Interviewer: What is the target?

Designer: The protein component of ribonuclease P from Cytophagales, part of the enzyme that trims precursor transfer RNAs.

Interviewer: And the site?

Designer: A stretch of strand and the loops beside it, with helices nearby, offering both aromatic side chains and lysines. Every structure and binding effect we discuss is inferred by computation, not observed.

Interviewer: The target sequence is: MRDCTFSKRERLHSKKLIKELFAKGSSFFLYPFKVIYLNQPNDTTHRLLVSVSKKKLRRAVDRNYIKRRVKEAYRLNKYVLEERGVPKKLIALIYVSQDLMGYREIEPKLKKILHKIPAAKNPTNE

The starting nanobody, numbered sequentially along its chain, is: QVQLVESGGGSVQAGGSLRLSCAASGTTASKYFMGWFRQAPGKEREGVAALFSQYDTTYYADSVKGRFTVSLDNAKNTVYLQMNSLKPEDTALYYCAATSAQEVDLGEPSSYDYWGQGTQVTVSA

The predicted pose of the binder on its target:
């Protein structure tokens, strides 16, 4: 049975690590996300930050709704990183759309993102 | 028939500034990922900056962060690259590029579909 949990350790909260991710991380765009990632080879898990643009979704209830759907899609699909042998990463998913997308729209996009994050040490492209 | 025409290149001493322009026609630039790339002699083309105005998304290469700013003038359908604190290593042929793809490796030339002919920037010591 695939691991579908999303523990506290898998969440990126450290201000130091967040600064490092944004300063040194590699990035790509896959609508509706800007994706930033950084290798953390000594870590025991991948760590995820989900951010939703206040500029595009002004209501907190809408931002929280998107965050919950993104986290759920990650929880159910993070097995892709393990099956691909991806080294542990810090990952930021930044939702930049004005659209209030449903789960069935978000999930395929999240899954494509997880297939695109490099398994190699050089994180620019596979 | 998307066309991109760069201008504003030239020679400048180190520490100086230049502003490059990329006039777009045949499309609305705000609906495209608009990128600036550069190529020095004997080197691979590399990403410098990019902007997708519709999604308020920017990208800057580490070597230019804090010195270069990308922007868009919707009325003129023109993308700008403001280059401040120029260094000799910024010397290159600068290209404007565009794509409407929904998946873009922000600094990678292969992600972009349309290209200008380039404008030369030369920075002397």
């Amino acid at each position: 049975m695939r691991d579908c949990t999303f523990s506290k350790r898998e969440r990126l909260h450290s201000k130091k690590l967040i600064k490092e991710l944004f300063a040194k991380g590699s990035s790509f765009f896959l609508y509706p996300f800007k994706v930033i990632y950084l290798n953390q080879p000594n870590d025991t898990t991948h760590r995820l930050l989900v951010s939703v643009s206040k500029k595009k979704l002004r209501r907190a209830v809408d931002r929280n709704y998107i965050k919950r759907r993104v986290k759920e899609a990650y929880r159910l699909n993070k097995y892709v990183l393990e099956e691909r042998g991806v080294p542990k990463k810090l990952i930021a998913l930044i939702y930049v759309s004005q659209d209030l997308m449903g789960y069935r729209e978000i999930e395929p996009k999240l899954k494509k993102i997880l297939h695109k994050i490099p398994a190699a040490k050089n994180p620019t492209n596979e | 028939q998307v066309q991109l025409v760069e201008s504003g290149g030239g020679s400048v001493q180190a520490g100086g500034s230049l502003r490059l322009s990329c006039a777009a026609s045949g499309t609305t630039a705000s609906k495209y990922f608009m990128g600036w790339f550069r190529q020095a002699p004997g080197k691979e083309r590399e990403g410098v900056a990019a902007l997708f105005s519709q999604y308020d998304t920017t990208y800057y290469a580490d070597s230019v962060k804090g010195r270069f700013t990308v922007s868009l003038d919707n009325a003129k359908n023109t993308v700008y690259l403001q280059m401040n604190s120029l260094k000799p290593e910024d010397t290159a042929l600068y290209y404007c590029a565009a794509t409407s793809a929904q998946e873009v490796d922000l600094g990678e030339p292969s992600s972009y579909d349309y290209w200008g002919q380039g404008t030369q920037v030369t920075v002397s010591a």

That is our first template, the best design so far, against which a mutant is judged. Substitutions are always in the binder. Take F52→Y with Y55→P. In CDR2, F52 rests on target F29, and Y55 on target F29, Y31 and V96. Is this predicted to be a better binder?

Designer: No, a far poorer one, with no reliable docking. Proline removes a broad ring and constrains the backbone, though the added hydroxyl at 52 could also matter.

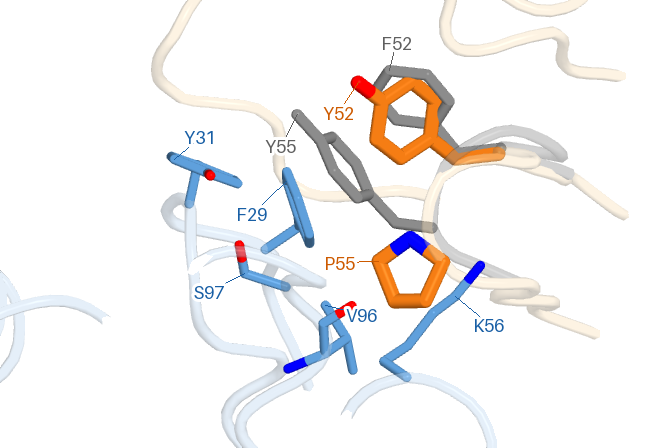
Y55→P and F52→Y, overlaid on the template's pose near target F29, Y31 and V96, with old side chains gray, new ones orange and target residues blue. Only one of the repeated predictions is pictured each time, with dashes for its possible hydrogen bonds; the text counts only contacts that most of the models share.

Interviewer: Does Y55→S with D105→A improve predicted affinity? D105, in CDR3, forms a salt bridge with target K116.

Designer: No, it falls sharply, and the pose is uncertain. Ring and charge disappear together, so either loss could be responsible.

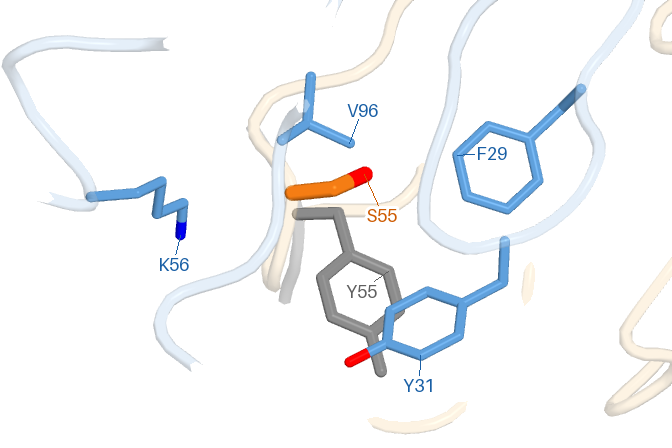
Y55→S beside target F29, Y31 and V96.

Interviewer: Y55→R with Y59→F, where CDR2's Y59 only grazes target S27. The predicted consequence?

Designer: Decline, a large one. No dependable pose emerges. Arginine is long, but probably a poor match for the greasy patch under Y55.

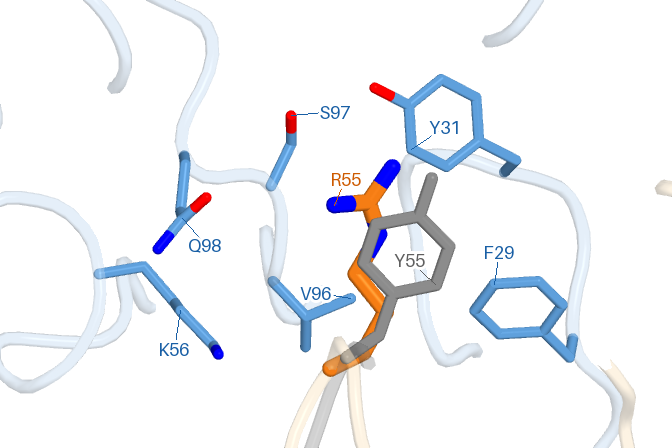
Y55→R, overlaid on the template's pose near target F29, Y31 and V96.

Interviewer: Y55→Q with L106→F. CDR3's L106 brushes target S27, F28, F29 and K34. Gain, loss or wash?

Designer: A predicted loss. Q55 keeps V96 but loses the target's rings, and F106 only skims S27. Binder Y59 settles against S27, F28 and K34, while E103 lies less closely on K116. The missing aromatic packing plausibly costs most.

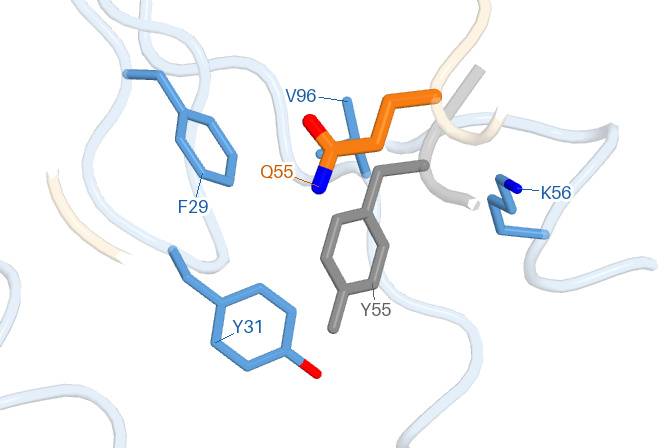
Y55→Q beside target F29, Y31 and V96.

Interviewer: Q54→K with T58→D, both in CDR2. The old residues make backbone hydrogen bonds to target K56 and K34, respectively. A better binder?

Designer: Yes, the predictions make it the better binder, and it becomes the template. Both bonds persist, and D58 adds a salt bridge to K34. That charge pairing may explain it, but K54 arrives with it.

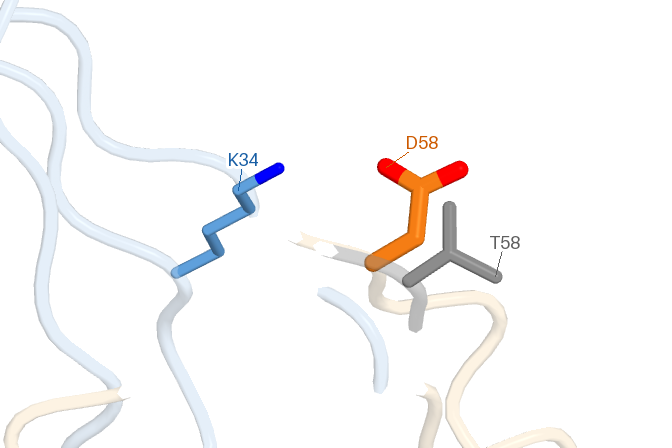
T58→D beside target K34.

Interviewer: T57→I with E103→F. CDR2's T57 leans on target K34. CDR3's E103 lies against target L30 and K116 and pairs with K112 and K116. Better affinity?

Designer: No, about equal predicted affinity, so the template stays. I57 reaches F29 and V96, F103 meets F28, L30 and K116, and binder F52 closes on F29. But the salt bridges from 58, 103 and 105 go, as does Q102's packing against target Y31. New nonpolar contact may offset those losses.

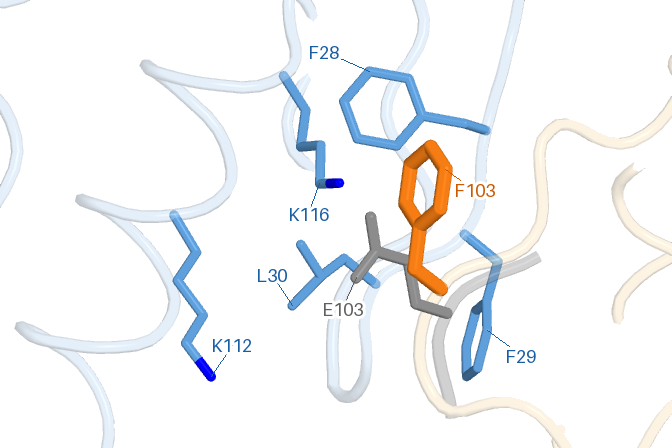
E103→F among target F28, L30, K112 and K116.

Interviewer: E103→W with L106→Y. In this template, L106 sits against target F28. One word?

Designer: Decline, as modelled. W103 still covers L30 and K116, but Y106 leaves F28, and neither 103 nor 105 forms a salt bridge. Closer contact of F52 with F29 and a hydrogen bond from Q102 to target K109 apparently cannot compensate.

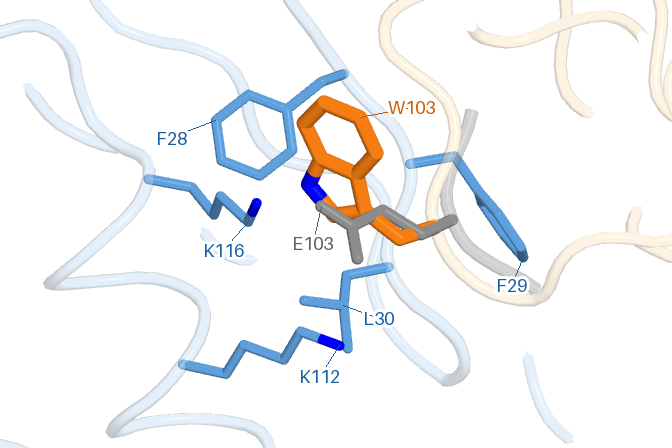
E103→W among target L30, K112 and K116.

Interviewer: T57→S with Y59→R, changing the residues against target K34 and lightly touching S27. Gain, loss or wash?

Designer: A computed loss. S57 hardly reaches K34, and R59 still only grazes S27. Thinner packing may contribute, as may a positive charge near a target lysine.

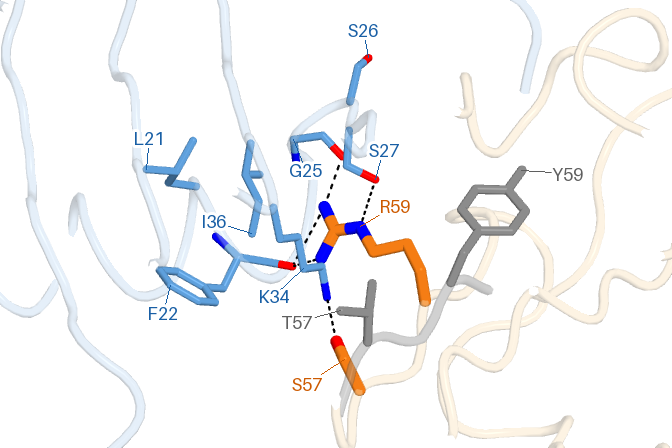
Y59→R and T57→S near target S27 and K34.

Interviewer: Y55→G with Y59→F, again at the contacts with target F29, Y31, V96 and S27. Is that the better binder?

Designer: No, it is predicted to be far poorer, without a credible pose. Glycine leaves nothing to cover the patch, which seems likelier to matter than Y59's lost hydroxyl.

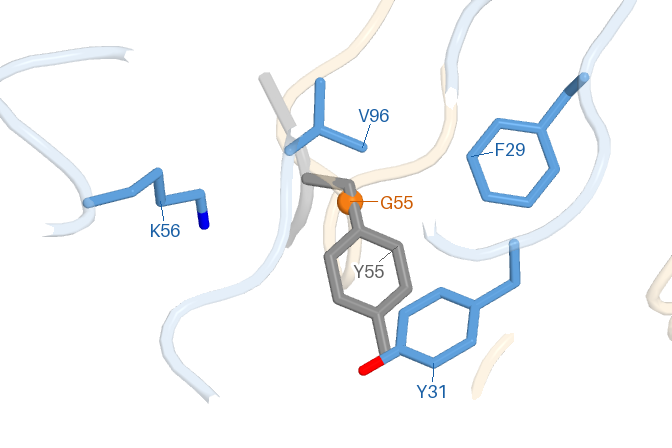
Y55→G beside target F29, Y31 and V96.

Interviewer: D56→Y with E103→P. CDR2's D56 just brushes target K55, while E103 pairs with K112 and K116. Does affinity improve?

Designer: No, predicted affinity is much poorer, and the placement is unreliable. Two acids are removed opposite lysines, and proline may distort CDR3.

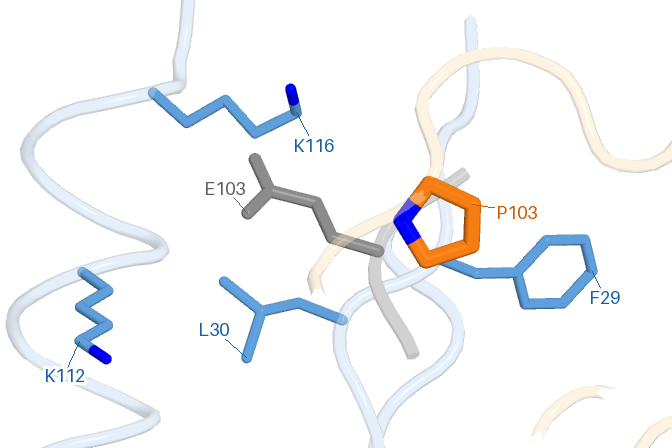
E103→P near target L30, K112 and K116.

Interviewer: D58→N with E103→G. D58 holds target K34 by a backbone hydrogen bond and a salt bridge. In a word?

Designer: Decline, steep in the predictions, with no trustworthy pose. Again two acids go, and glycine cannot replace E103's contact with L30.

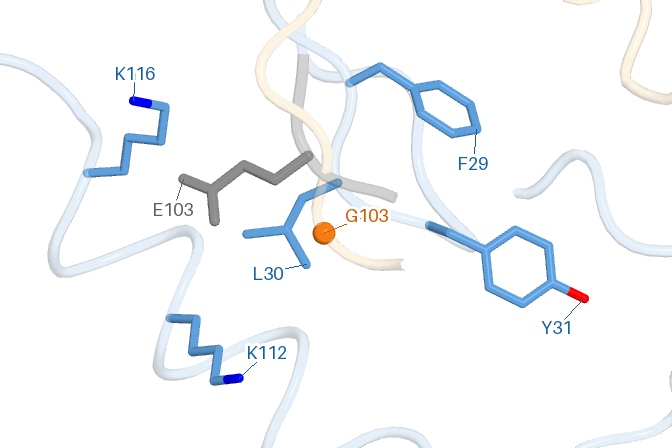
E103→G near target L30, K112 and K116.

Interviewer: T57→S with Q102→L. T57 meets target K34, and CDR3's Q102 lies against target Y31, their backbones hydrogen bonded. Gain, loss or wash?

Designer: A predicted wash, so neither is kept. L102 preserves both interactions, as one might expect when the bond uses only backbone atoms. S57 makes faint contact with F29 and K34.

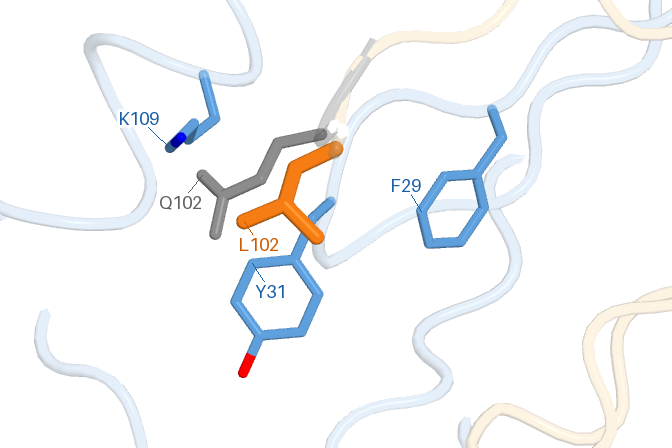
Q102→L beside target Y31.

Interviewer: T57→I with Q102→L, from the same contacts with target K34 and Y31. A better binder?

Designer: Yes, it is modelled as better and becomes the template. I57 spans F29, K34 and V96, L102 keeps Y31, and binder V104 nestles against F29, although D58 loses its salt bridge. Only position 57 differs from the previous mutant, so isoleucine beats serine here, probably by filling more of the nonpolar patch.

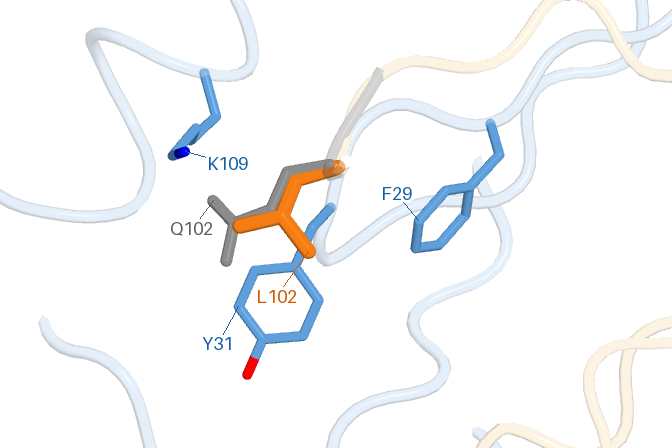
Q102→L beside target F29 and Y31.

Interviewer: Y55→I with I57→F. Both old residues touch target F29 and V96, with Y55 also on Y31 and I57 on K34. Better affinity?

Designer: No, far poorer predicted affinity. Both still touch F29, and F57 keeps K34, but neither holds V96, and 55 loses Y31. The backbone bond to target K56 shifts from K54 to I55, and V104 eases off F29. Being hydrophobic is apparently not enough without the shape.

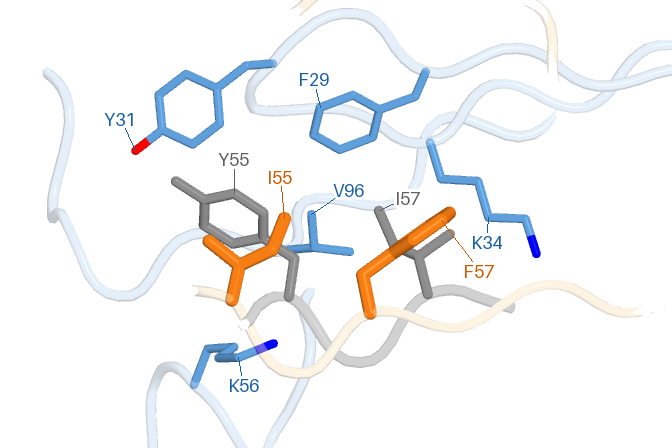
Y55→I and I57→F near target F29, Y31, K34 and V96.

Interviewer: F52→L with Y55→K. F52 now only skims target F29, while Y55 covers its usual patch. One word?

Designer: Decline, and a large predicted one. L52 has no stable contact, and K55 merely brushes Y31, K56 and V96. A flexible, charged chain probably cannot stand in for the ring.

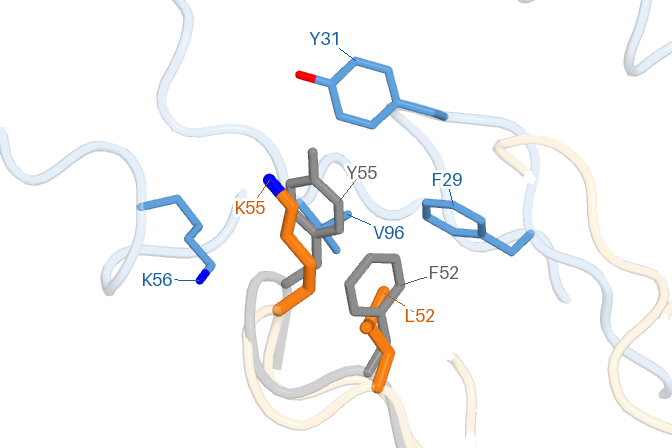
Y55→K and F52→L near target F29, Y31, K56 and V96.

Interviewer: I57→V with L106→W. I57 spans target F29, K34 and V96, and L106 lightly touches S27, F28, F29 and K34. Gain, loss or wash?

Designer: A predicted gain, and the new template. V57 keeps the same partners, while W106 only grazes S27. Binder F52 closes on F29 and Y59 on S27 and K34, as V104 loosens from F29. CDR2 may sit more snugly, but the contacts do not show which substitution helps.

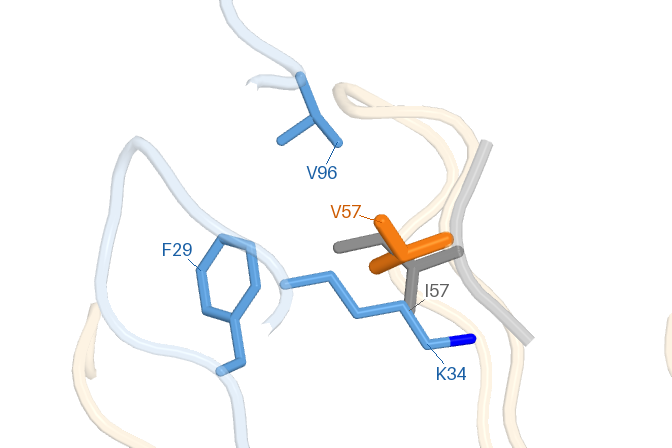
I57→V among target F29, K34 and V96.

Interviewer: Y55→V with V57→L, both sharing target F29 and V96. Is this a better binder?

Designer: No, far poorer by prediction, with no convincing pose. Valine probably covers too little at 55, and leucine's different branching may add to the trouble.

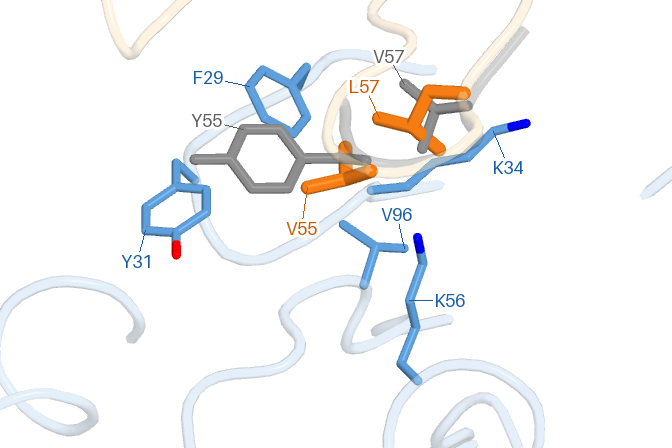
Y55→V and V57→L near target F29, Y31, K34 and V96.

Interviewer: L102→F with V104→Y. Their backbones bond to those of target Y31 and F29, respectively, and L102 also rests on Y31. Better affinity?

Designer: No, much poorer predicted affinity, and the docking is uncertain. Two bulky rings may keep the backbones from meeting.

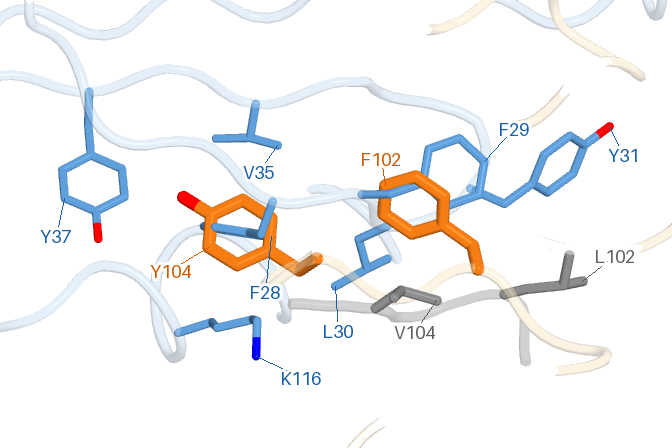
L102→F and V104→Y, overlaid on the template's pose near target F29, L30 and Y31.

Interviewer: Which design comes out best?

Designer: The one carrying Q54→K, T57→V, T58→D, Q102→L and L106→W. It is predicted to bind far better than the start, with a confidently modelled interface.

Its sequence is: QVQLVESGGGSVQAGGSLRLSCAASGTTASKYFMGWFRQAPGKEREGVAALFSKYDVDYYADSVKGRFTVSLDNAKNTVYLQMNSLKPEDTALYYCAATSALEVDWGEPSSYDYWGQGTQVTVSA

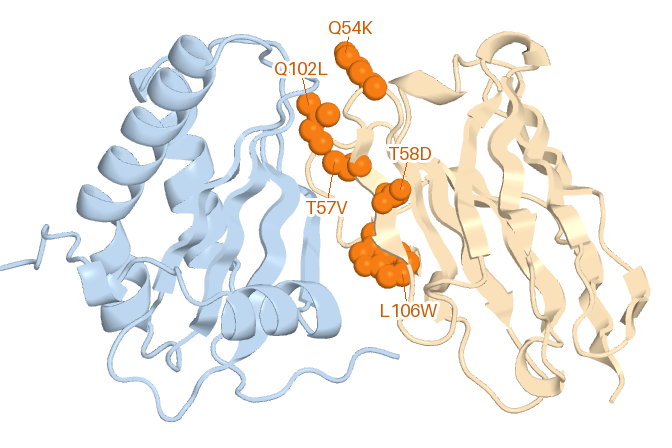
The whole final complex, with the target pale blue, the binder pale orange and side chains that differ from the start as orange spheres.

Interviewer: So what does this target want from a binder?

Designer: The predictions favor covering target F29, Y31 and V96 with tyrosine at binder 55 and valine or isoleucine at 57, supported by F33 and F52 against F29. Every mutant replacing Y55 fares worse, though each has a second substitution. Binder Y59 adds contact with S27 and K34.

They favor keeping the backbone bonds from binder 102 and 104 to target Y31 and F29, with moderate side chains such as leucine and valine, and from 54 and 58 to target K56 and K34. Acids suit the lysines: E103 pairs with K112 and K116, D105 with K116, and D56 ends up paired with K56. Tryptophan is accepted at 106, though its role is unclear.

They argue against losing the ring at 55, adding rings at both 102 and 104, and removing acids without supplying nonpolar contact in return.